How does a nanobody hold on to a surface where oily side chains lie among charged ones? This site on methylmalonyl-CoA epimerase from Bacillales mixes methionine, cysteine and leucine with several acids and a few bases. Covering nonpolar groups is generally favorable, but taking water from a charge is costly unless it finds a partner.

The target sequence: MNPFLKKVDHVGIAVHSIEERLPYYQDLLGFELTEMDCLVQQEVKVAFLSSGEIDIELLEPIRDGGAVARFLSRKGEGIHHFALQVDDLESCLQAVNEKNASACLGPPVPGARGRTVAFLDPKLFGGVLVELCQRKNERCAE

The starting nanobody: QVQLVETGGGLVQPGGSLRLSCTASGFNPGMRLMTWYRQAPGKQRELVAVIDTKYGIKNYTDSVRGRFTISRDNTKNMVYLQMNSLKPEDTAVYYCNVERSKSWGQGTQVTVSS

This is the structural model for those sequences.
Amino acid sequence: MNPFLKKVDHVGIAVHSIEERLPYYQDLLGFELTEMDCLVQQEVKVAFLSSGEIDIELLEPIRDGGAVARFLSRKGEGIHHFALQVDDLESCLQAVNEKNASACLGPPVPGARGRTVAFLDPKLFGGVLVELCQRKNERCAE
Amino acid sequence: QVQLVETGGGLVQPGGSLRLSCTASGFNPGMRLMTWYRQAPGKQRELVAVIDTKYGIKNYTDSVRGRFTISRDNTKNMVYLQMNSLKPEDTAVYYCNVERSKSWGQGTQVTVSS
Repeated sequence: MNPFLKKVDHVGIAVHSIEERLPYYQDLLGFELTEMDCLVQQEVKVAFLSSGEIDIELLEPIRDGGAVARFLSRKGEGIHHFALQVDDLESCLQAVNEKNASACLGPPVPGARGRTVAFLDPKLFGGVLVELCQRKNERCAE
Repeated sequence: QVQLVETGGGLVQPGGSLRLSCTASGFNPGMRLMTWYRQAPGKQRELVAVIDTKYGIKNYTDSVRGRFTISRDNTKNMVYLQMNSLKPEDTAVYYCNVERSKSWGQGTQVTVSS
């Protein structure tokens, strides 16, 4: 059992336009838009949608040559990645690296909603891009 | 098709300020996503700042956060980049873009040297 993995944090969906897709999630399925952001390092605009237990991240490219734009060009709109919530990303990555030294695509980077994220090589997961994400340190006493 | 014209570059000493302007002909009033990129000699063009005016989002690459401010004049089709506390590392040609336009302007040169 991996003690660091908690749950699916969100599913990331590549779209051509957040504005065009957002109403179907909100009006048809009743999701609530909880955050919009532009991630400069990843060159994507993101919209987070929640139904309480389910989080969806819509990803729209900021430029035509970025990773999400290339995904759209090759595969069209669709599921880009899913994210697994971890309690301690550095410890989780250390454990992963000890088992497979080439599993991580790179060091942890800032993600949306103040999170820290790392990606695993999709070849290990049959072409599925897996994100590990650590939420902000949240304290109930506040 | 959008045509983009960047202005406001120049030579400035370290610690100085410049304000870049971008005008876009063929601009649709509904266009909300605007960006500034820069390209230093021998380097790839990098995203520096982004604004999405519908959602009130502004963001910046880490090296300019706190020093640069992107803004839009709501009454004009203009986008600005206010650059304060300039460093030699900011030397580059600066380009704006609107809604991921495939057309680029000529850019405006910013040179920071003592």

Every structure and outcome here is computed, and none has been checked by experiment. Residues are numbered sequentially along each chain, without an antibody numbering scheme.

At the start, the binder's CDR2 loop lays Val50, Tyr55, Ile57 and Asn59 along the target's Met36 to Val40 stretch. Binder Arg32 and Lys54 form salt bridges with target Glu19, while Arg100 in CDR3 pairs with target Glu60 and Asp64. Each step mutates the binder, working from the best design so far.

What happens with Arg32 to Lys, Leu33 to Gln, Val50 to Glu and Tyr55 to Trp? Predicted affinity falls sharply, and the nanobody cannot be placed reliably. Binder Val50 had rested against target Cys38, so an acid there may be costly to bury, but four simultaneous mutations leave the cause open.

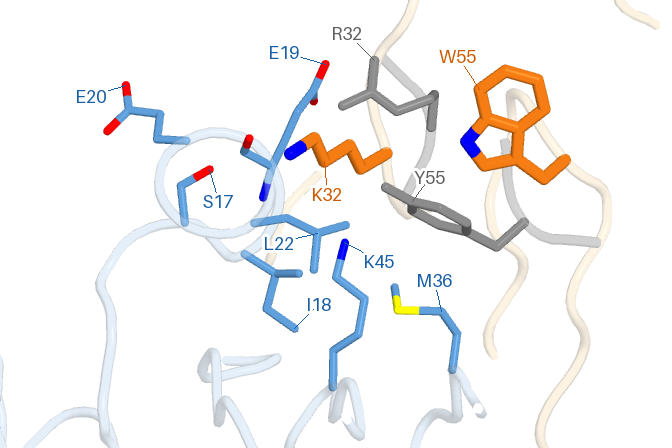
Tyr55 to Trp and Arg32 to Lys are overlaid on the earlier pose near target Glu19, Leu22 and Met36, with old side chains gray, new ones orange and target residues blue. Throughout, dashed lines are the polar contacts of just the one model drawn; the text goes by what most predictions agree on, which may be fewer bonds.

How about Thr35 to Ile, Val50 to Ala, Tyr55 to Phe and Ile57 to Met? The result is a large fall in predicted affinity, with no trustworthy model of the complex. Three of these positions had covered target Met36 through Cys38. All the replacements are nonpolar, which suggests that shape matters as well as oiliness.

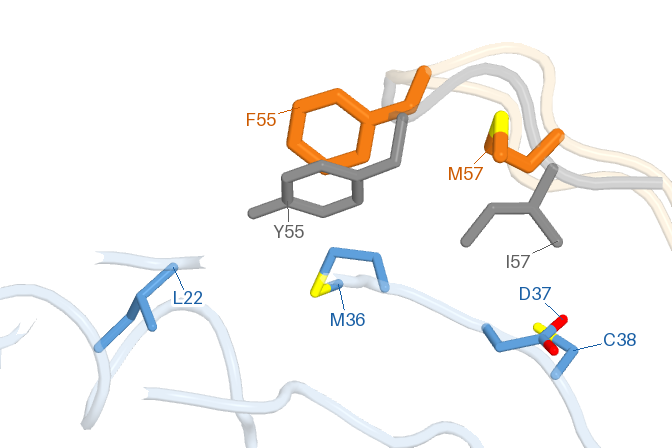
Ile57 to Met and Tyr55 to Phe are overlaid on the earlier pose beside target Met36, Asp37 and Cys38.

What do Ile57 to Asn and Lys102 to Tyr do? Predicted affinity falls steeply, and the binding position becomes uncertain. Binder Lys102 only grazed target Asp64, whereas Ile57 lay across target Met36, Asp37 and Cys38. Putting a polar amide on that strand is the likelier problem.

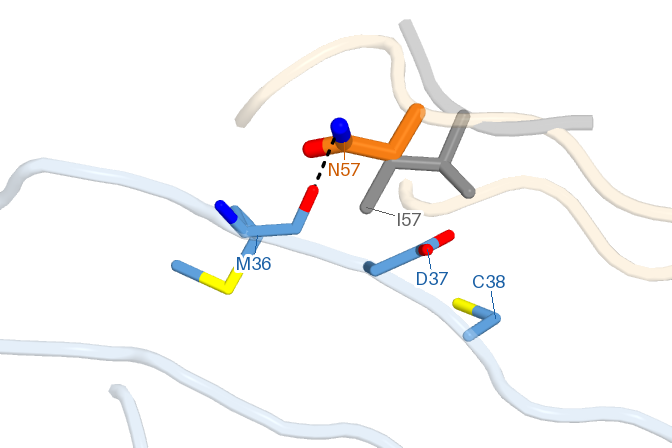
Ile57 to Asn appears beside target Met36, Asp37 and Cys38.

Where do Tyr55 to Trp and Ile57 to Leu lead? Predicted affinity rises, and this becomes the best design so far. The tyrosine touched only target Met36, while tryptophan's larger ring also reaches target Leu22. Binder Leu57 keeps the same neighbors as isoleucine, so the wider nonpolar cover from Trp55 is the plausible benefit. Elsewhere, target Asp64 loses its salt bridge to binder Arg100 and gains contact with Lys102.

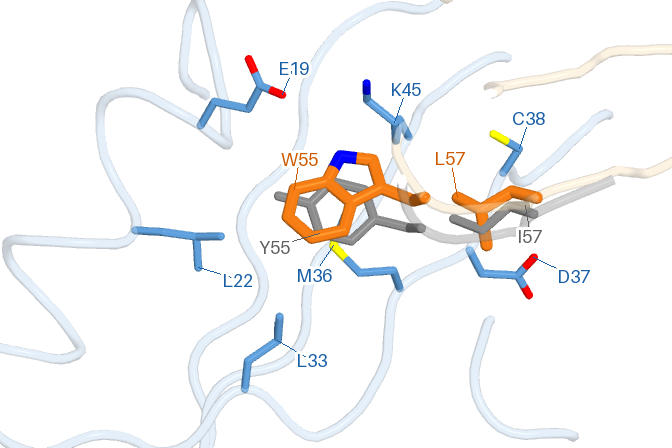
Ile57 to Leu and Tyr55 to Trp are shown with target Leu22, Leu33, Met36 and Cys38.

What comes of Leu57 to Ile, Lys58 to Phe, Val98 to Gln and Arg100 to Lys? Predicted affinity rises, and all four are carried forward. Lys100 keeps the salt bridge to target Glu60 but trades arginine's hydrogen bond to the target Pro61 backbone for one to the His16 backbone. Its own main chain also bonds to that of target Ile62, suggesting a closer fit for the slimmer residue.

Binder Ile57 now touches target Lys45, binder Glu99 pairs with that lysine, and framework Tyr37 hydrogen-bonds to target Glu43, while binder Arg32 lets go of Glu19. The new Phe58 and Gln98 make no lasting target contact, though indirect effects are possible.

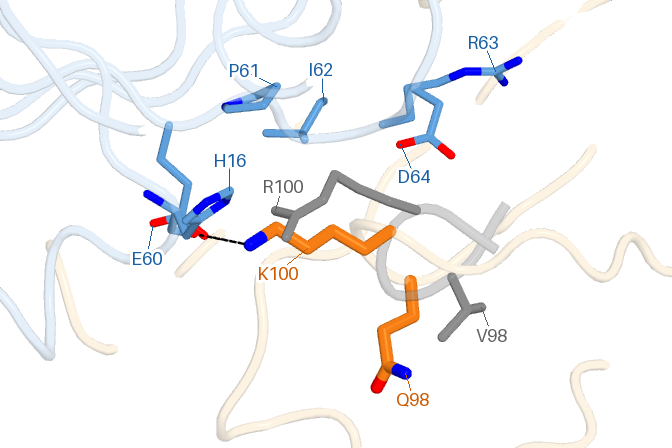
Arg100 to Lys and Val98 to Gln are shown with target His16 and Glu60 through Asp64.

What if Trp55 goes to Tyr and Lys100 to Arg? Predicted affinity falls a long way. Tyr55 keeps target Met36 but gives up target Leu22 and Leu33, both touched by tryptophan in the best design so far. Arg100 retains the backbone bonds yet loses the salt bridge to target Glu60, and binder Tyr37 parts from target Glu43. Keeping a charge does not guarantee keeping its partner.

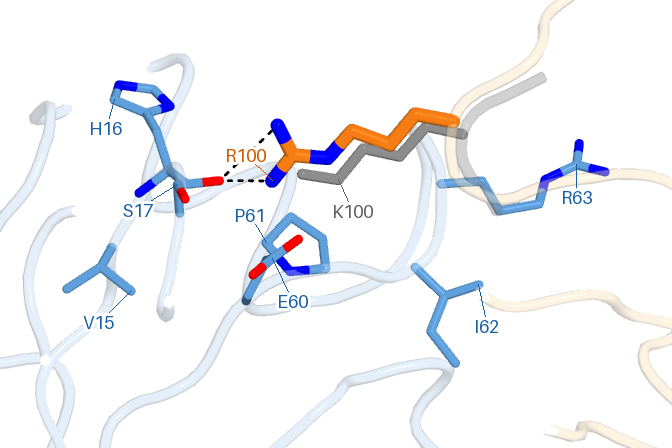
Lys100 to Arg is drawn among target His16, Glu60 and Ile62.

How do Pro29 to Ser, Trp55 to Tyr, Gly56 to Lys and Lys100 to Arg fare? Predicted affinity falls. Binder positions 29 and 56 have no stable target contact before or after. Tyr55 again reaches only target Met36, and Arg100 keeps just the main-chain bond to target Ile62. The contacts do not explain why this fall is milder than the previous one.

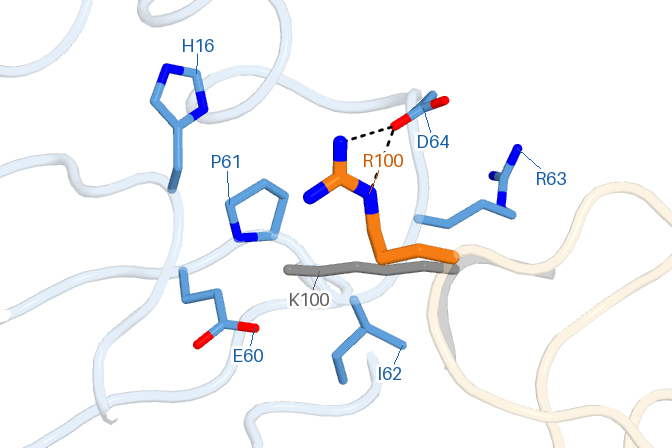
Lys100 to Arg is shown near target His16, Glu60, Ile62 and Asp64.

What follows from Ile57 to Trp and Lys100 to Phe? Predicted affinity falls heavily, and no dependable pose emerges. Phenylalanine cannot replace lysine's salt bridge to target Glu60 or its hydrogen bond to His16, and tryptophan may be too bulky for isoleucine's place on the target strand.

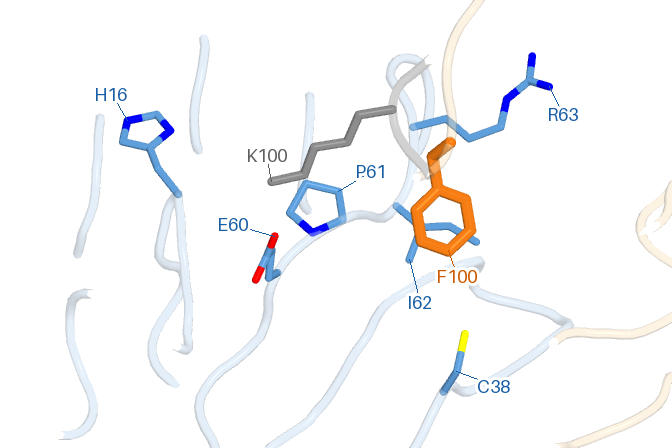
Lys100 to Phe is overlaid on the earlier pose near target His16, Glu60 and Ile62.

And Thr35 to His, Lys54 to Ile, Ile57 to Leu and Asn59 to Ala? Predicted affinity falls sharply, leaving the complex unresolved. Leucine at 57 was tolerated earlier, so suspicion rests more on the others. Ile54 cannot form a salt bridge with target Glu19, and Ala59 lacks the amide that bonded to the target Cys38 backbone.

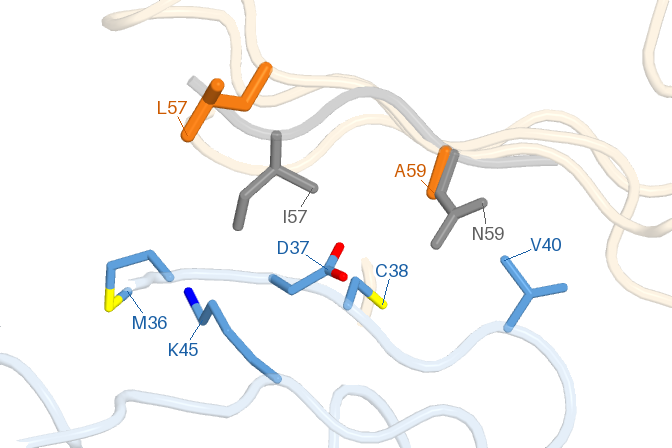
Ile57 to Leu and Asn59 to Ala are overlaid on the earlier pose along target Met36, Cys38 and Val40.

What is the effect of Val50 to Leu, Ile57 to Val, Asn59 to Lys and Lys100 to Ser? There is a steep fall in predicted affinity and no convincing placement. Three binder side chains around target Cys38 change size at once, while serine removes the charge facing target Glu60. Either disturbance could be responsible.

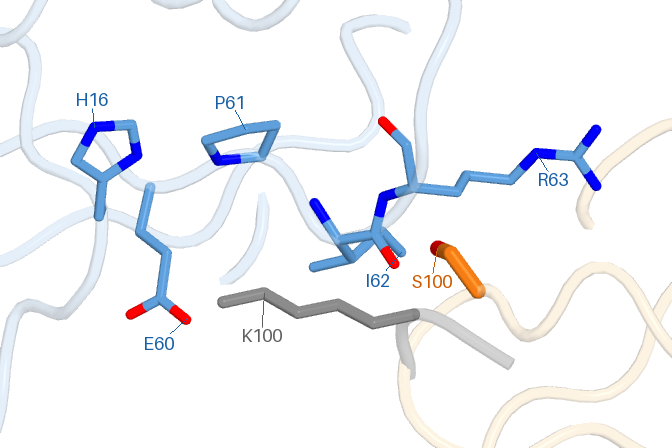
Lys100 to Ser is overlaid on the earlier pose beside target His16, Glu60 and Ile62.

What about Arg32 to Pro with Lys100 to Arg? Predicted affinity falls. Neither residue at binder position 32 holds a target contact. Arg100 rests on target Pro61 and Ile62 but lacks lysine's links to His16 and Glu60. That points toward a preference for lysine, although proline could also alter the CDR1 loop.

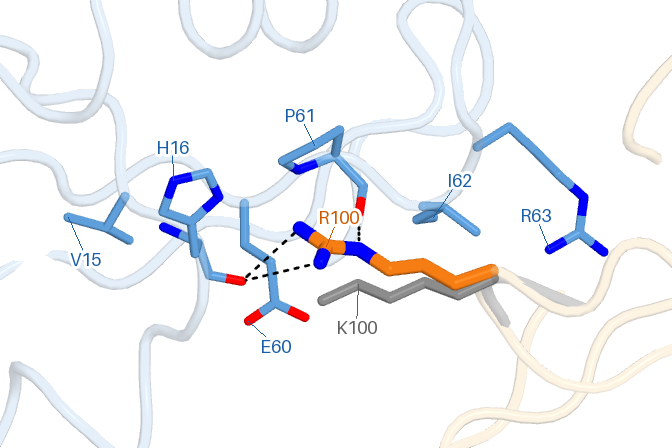
Lys100 to Arg appears with target His16, Glu60, Pro61 and Ile62.

How does the design respond to Leu33 to Val, Val50 to Leu, Ile57 to Arg and Lys100 to Thr? Its predicted affinity falls greatly, and its position on the target is unclear. The first three binder positions all touched target Cys38, where a long, charged arginine may fit poorly. Threonine also forfeits the salt bridge to target Glu60.

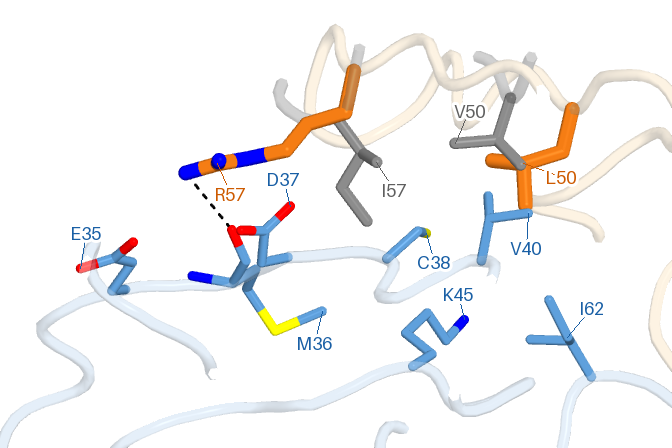
Ile57 to Arg and Val50 to Leu are shown with target Met36, Cys38, Val40 and Lys45.

What do Trp55 to Tyr, Gly56 to Lys, Gln98 to Val and Lys100 to Arg bring? They bring a large fall in predicted affinity. Arg100 resumes its starting salt bridges with target Glu60 and Asp64, and binder Arg32 rejoins target Glu19. However, the bonds to the target His16 and Ile62 backbones disappear, as do the hydrogen bond to target Glu43 and the ring contact with Leu22. Extra salt bridges apparently do not make up for these losses.

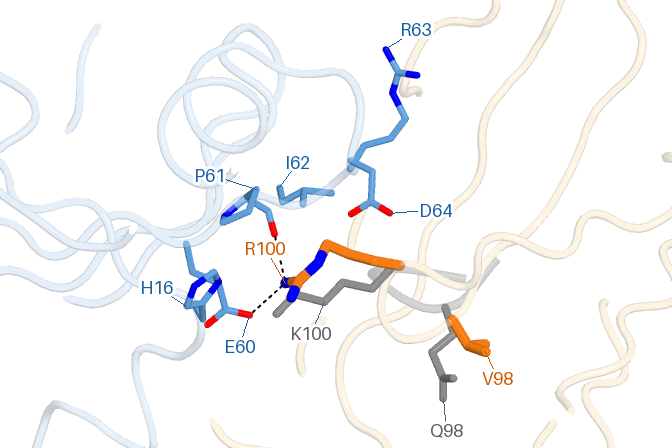
Lys100 to Arg and Gln98 to Val are drawn with target His16, Glu60 and Asp64.

What happens after Val50 to Gln, Asn59 to Gln, Glu99 to Asp and Lys100 to Asn? Predicted affinity falls sharply, with no reliable structure to inspect. Gln59 and Asp99 preserve the chemistry but change the reach, which may spoil the bonds to target Cys38 and Lys45. The other two mutations make a nonpolar contact polar and remove the charge paired with target Glu60.

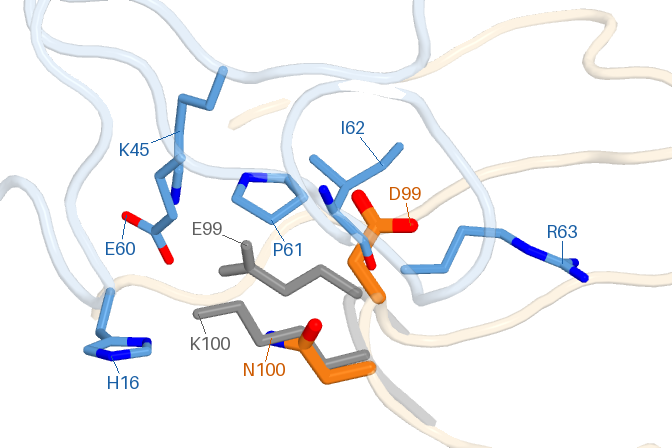
Lys100 to Asn and Glu99 to Asp are overlaid on the earlier pose near target His16, Lys45 and Glu60.

Where do Asn28 to Thr, Arg32 to Tyr, Trp55 to Tyr and Lys100 to Arg take the design? Predicted affinity falls far below that of the best design so far. Both tyrosines touch target Glu19, and Tyr55 hydrogen-bonds to it. Yet Arg100 merely brushes target His16, and contacts with target Leu22, Leu33 and Glu43 are lost, which probably outweighs the gains.

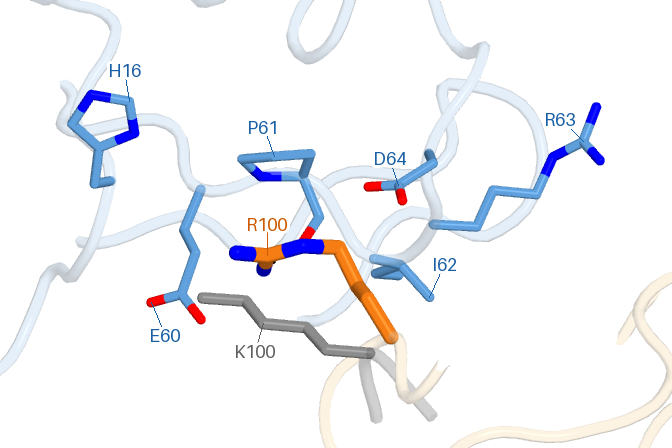
Lys100 to Arg is seen beside target His16 and Glu60 through Asp64.

How about Gly56 to Arg and Ser101 to Asn? Predicted affinity rises, and both mutations stay. Ser101 had no lasting target contact, whereas Asn101 hydrogen-bonds through its backbone to target Arg63. Because the bond uses the main chain, the benefit may come from a shift of the loop, and binder Lys100 does stop pressing against target Ile62. Arg56 finds no stable partner, though its charge may suit this acidic site.

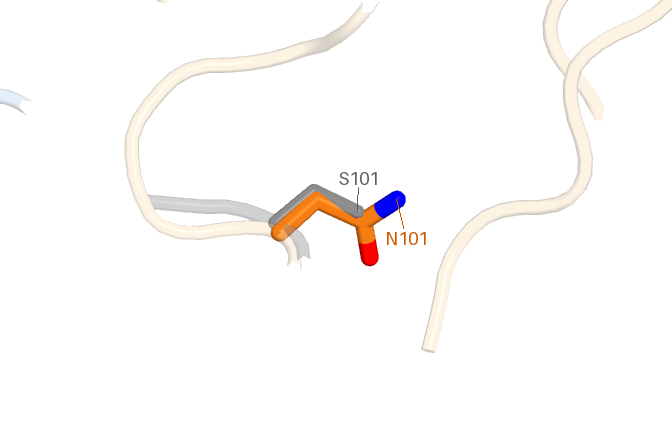
Ser101 to Asn is shown with no target residue close enough to be drawn.

What do Leu33 to Val and Lys54 to Arg change? Predicted affinity falls steeply. Arg54 preserves the salt bridge to target Glu19. Binder Leu33, however, had been lying against target Cys38 and Ile62, and the shorter valine only skims target Lys45. That lost packing is the likelier cause.

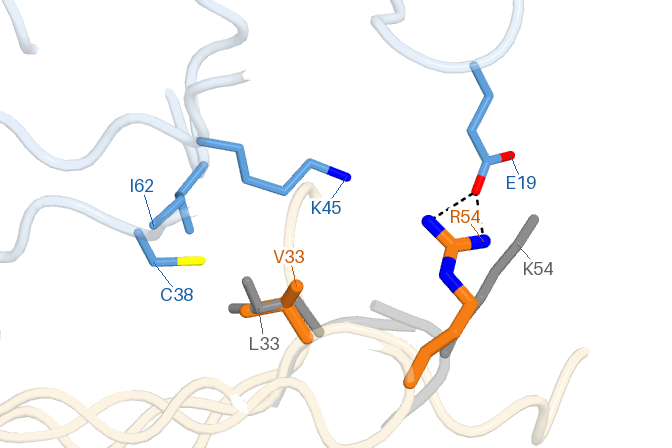
Leu33 to Val and Lys54 to Arg appear with target Glu19, Cys38, Lys45 and Ile62.

What comes of Trp55 to Tyr and Asn101 to Arg? Predicted affinity falls. Arg101 keeps the bond to target Arg63, as a main-chain interaction allows. Tyr55 holds target Met36 but misses Leu22, again suggesting that the larger ring suits this patch.

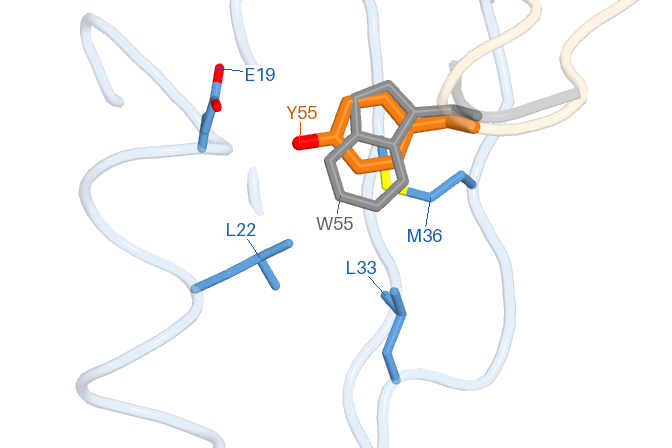
Trp55 to Tyr is shown with target Glu19, Leu22, Leu33 and Met36.

The best design overall comes from the step that introduces Arg56 and Asn101, and its predicted affinity is far above the starting level. It carries Tyr55 to Trp, Gly56 to Arg, Lys58 to Phe, Val98 to Gln, Arg100 to Lys and Ser101 to Asn, and its interface is modelled with confidence.

Its sequence: QVQLVETGGGLVQPGGSLRLSCTASGFNPGMRLMTWYRQAPGKQRELVAVIDTKWRIFNYTDSVRGRFTISRDNTKNMVYLQMNSLKPEDTAVYYCNQEKNKSWGQGTQVTVSS

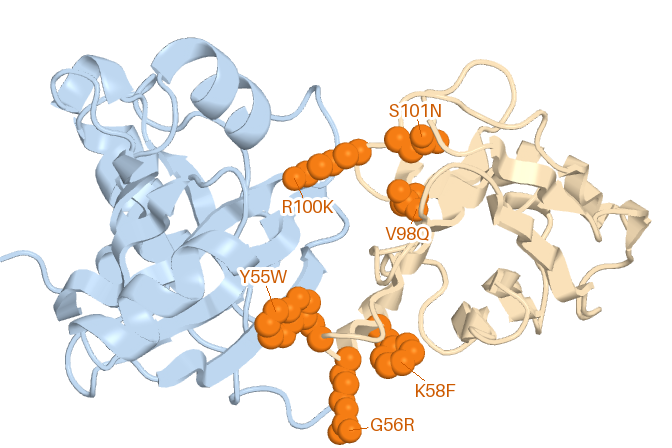
The whole final complex shows the target in pale blue, the binder in pale orange and the side chains that differ from the start as orange spheres.

The predictions favor a binder that covers the target's nonpolar groups with side chains of fitting size: tryptophan at 55 over target Leu22 and Met36, isoleucine or leucine at 57 along the strand, Leu33 and Val50 against target Cys38, and Leu47 on target Val40. Around these they favor well-placed polar partners. Binder Lys54 meets target Glu19, Asn59 meets target Asp37 and the Cys38 backbone, Tyr37 meets target Glu43, and Glu99 meets target Lys45. In CDR3, lysine at 100 engages target Glu60 and the His16 and Ile62 backbones, while the main chain at 101 bonds to target Arg63.

Since no mutation is tested alone, each preference is an inference. The predictions disfavor designs that put polar or charged groups at binder positions 50 or 57, shorten Leu33, replace Asn59, return Trp55 to tyrosine or exchange Lys100, even for arginine.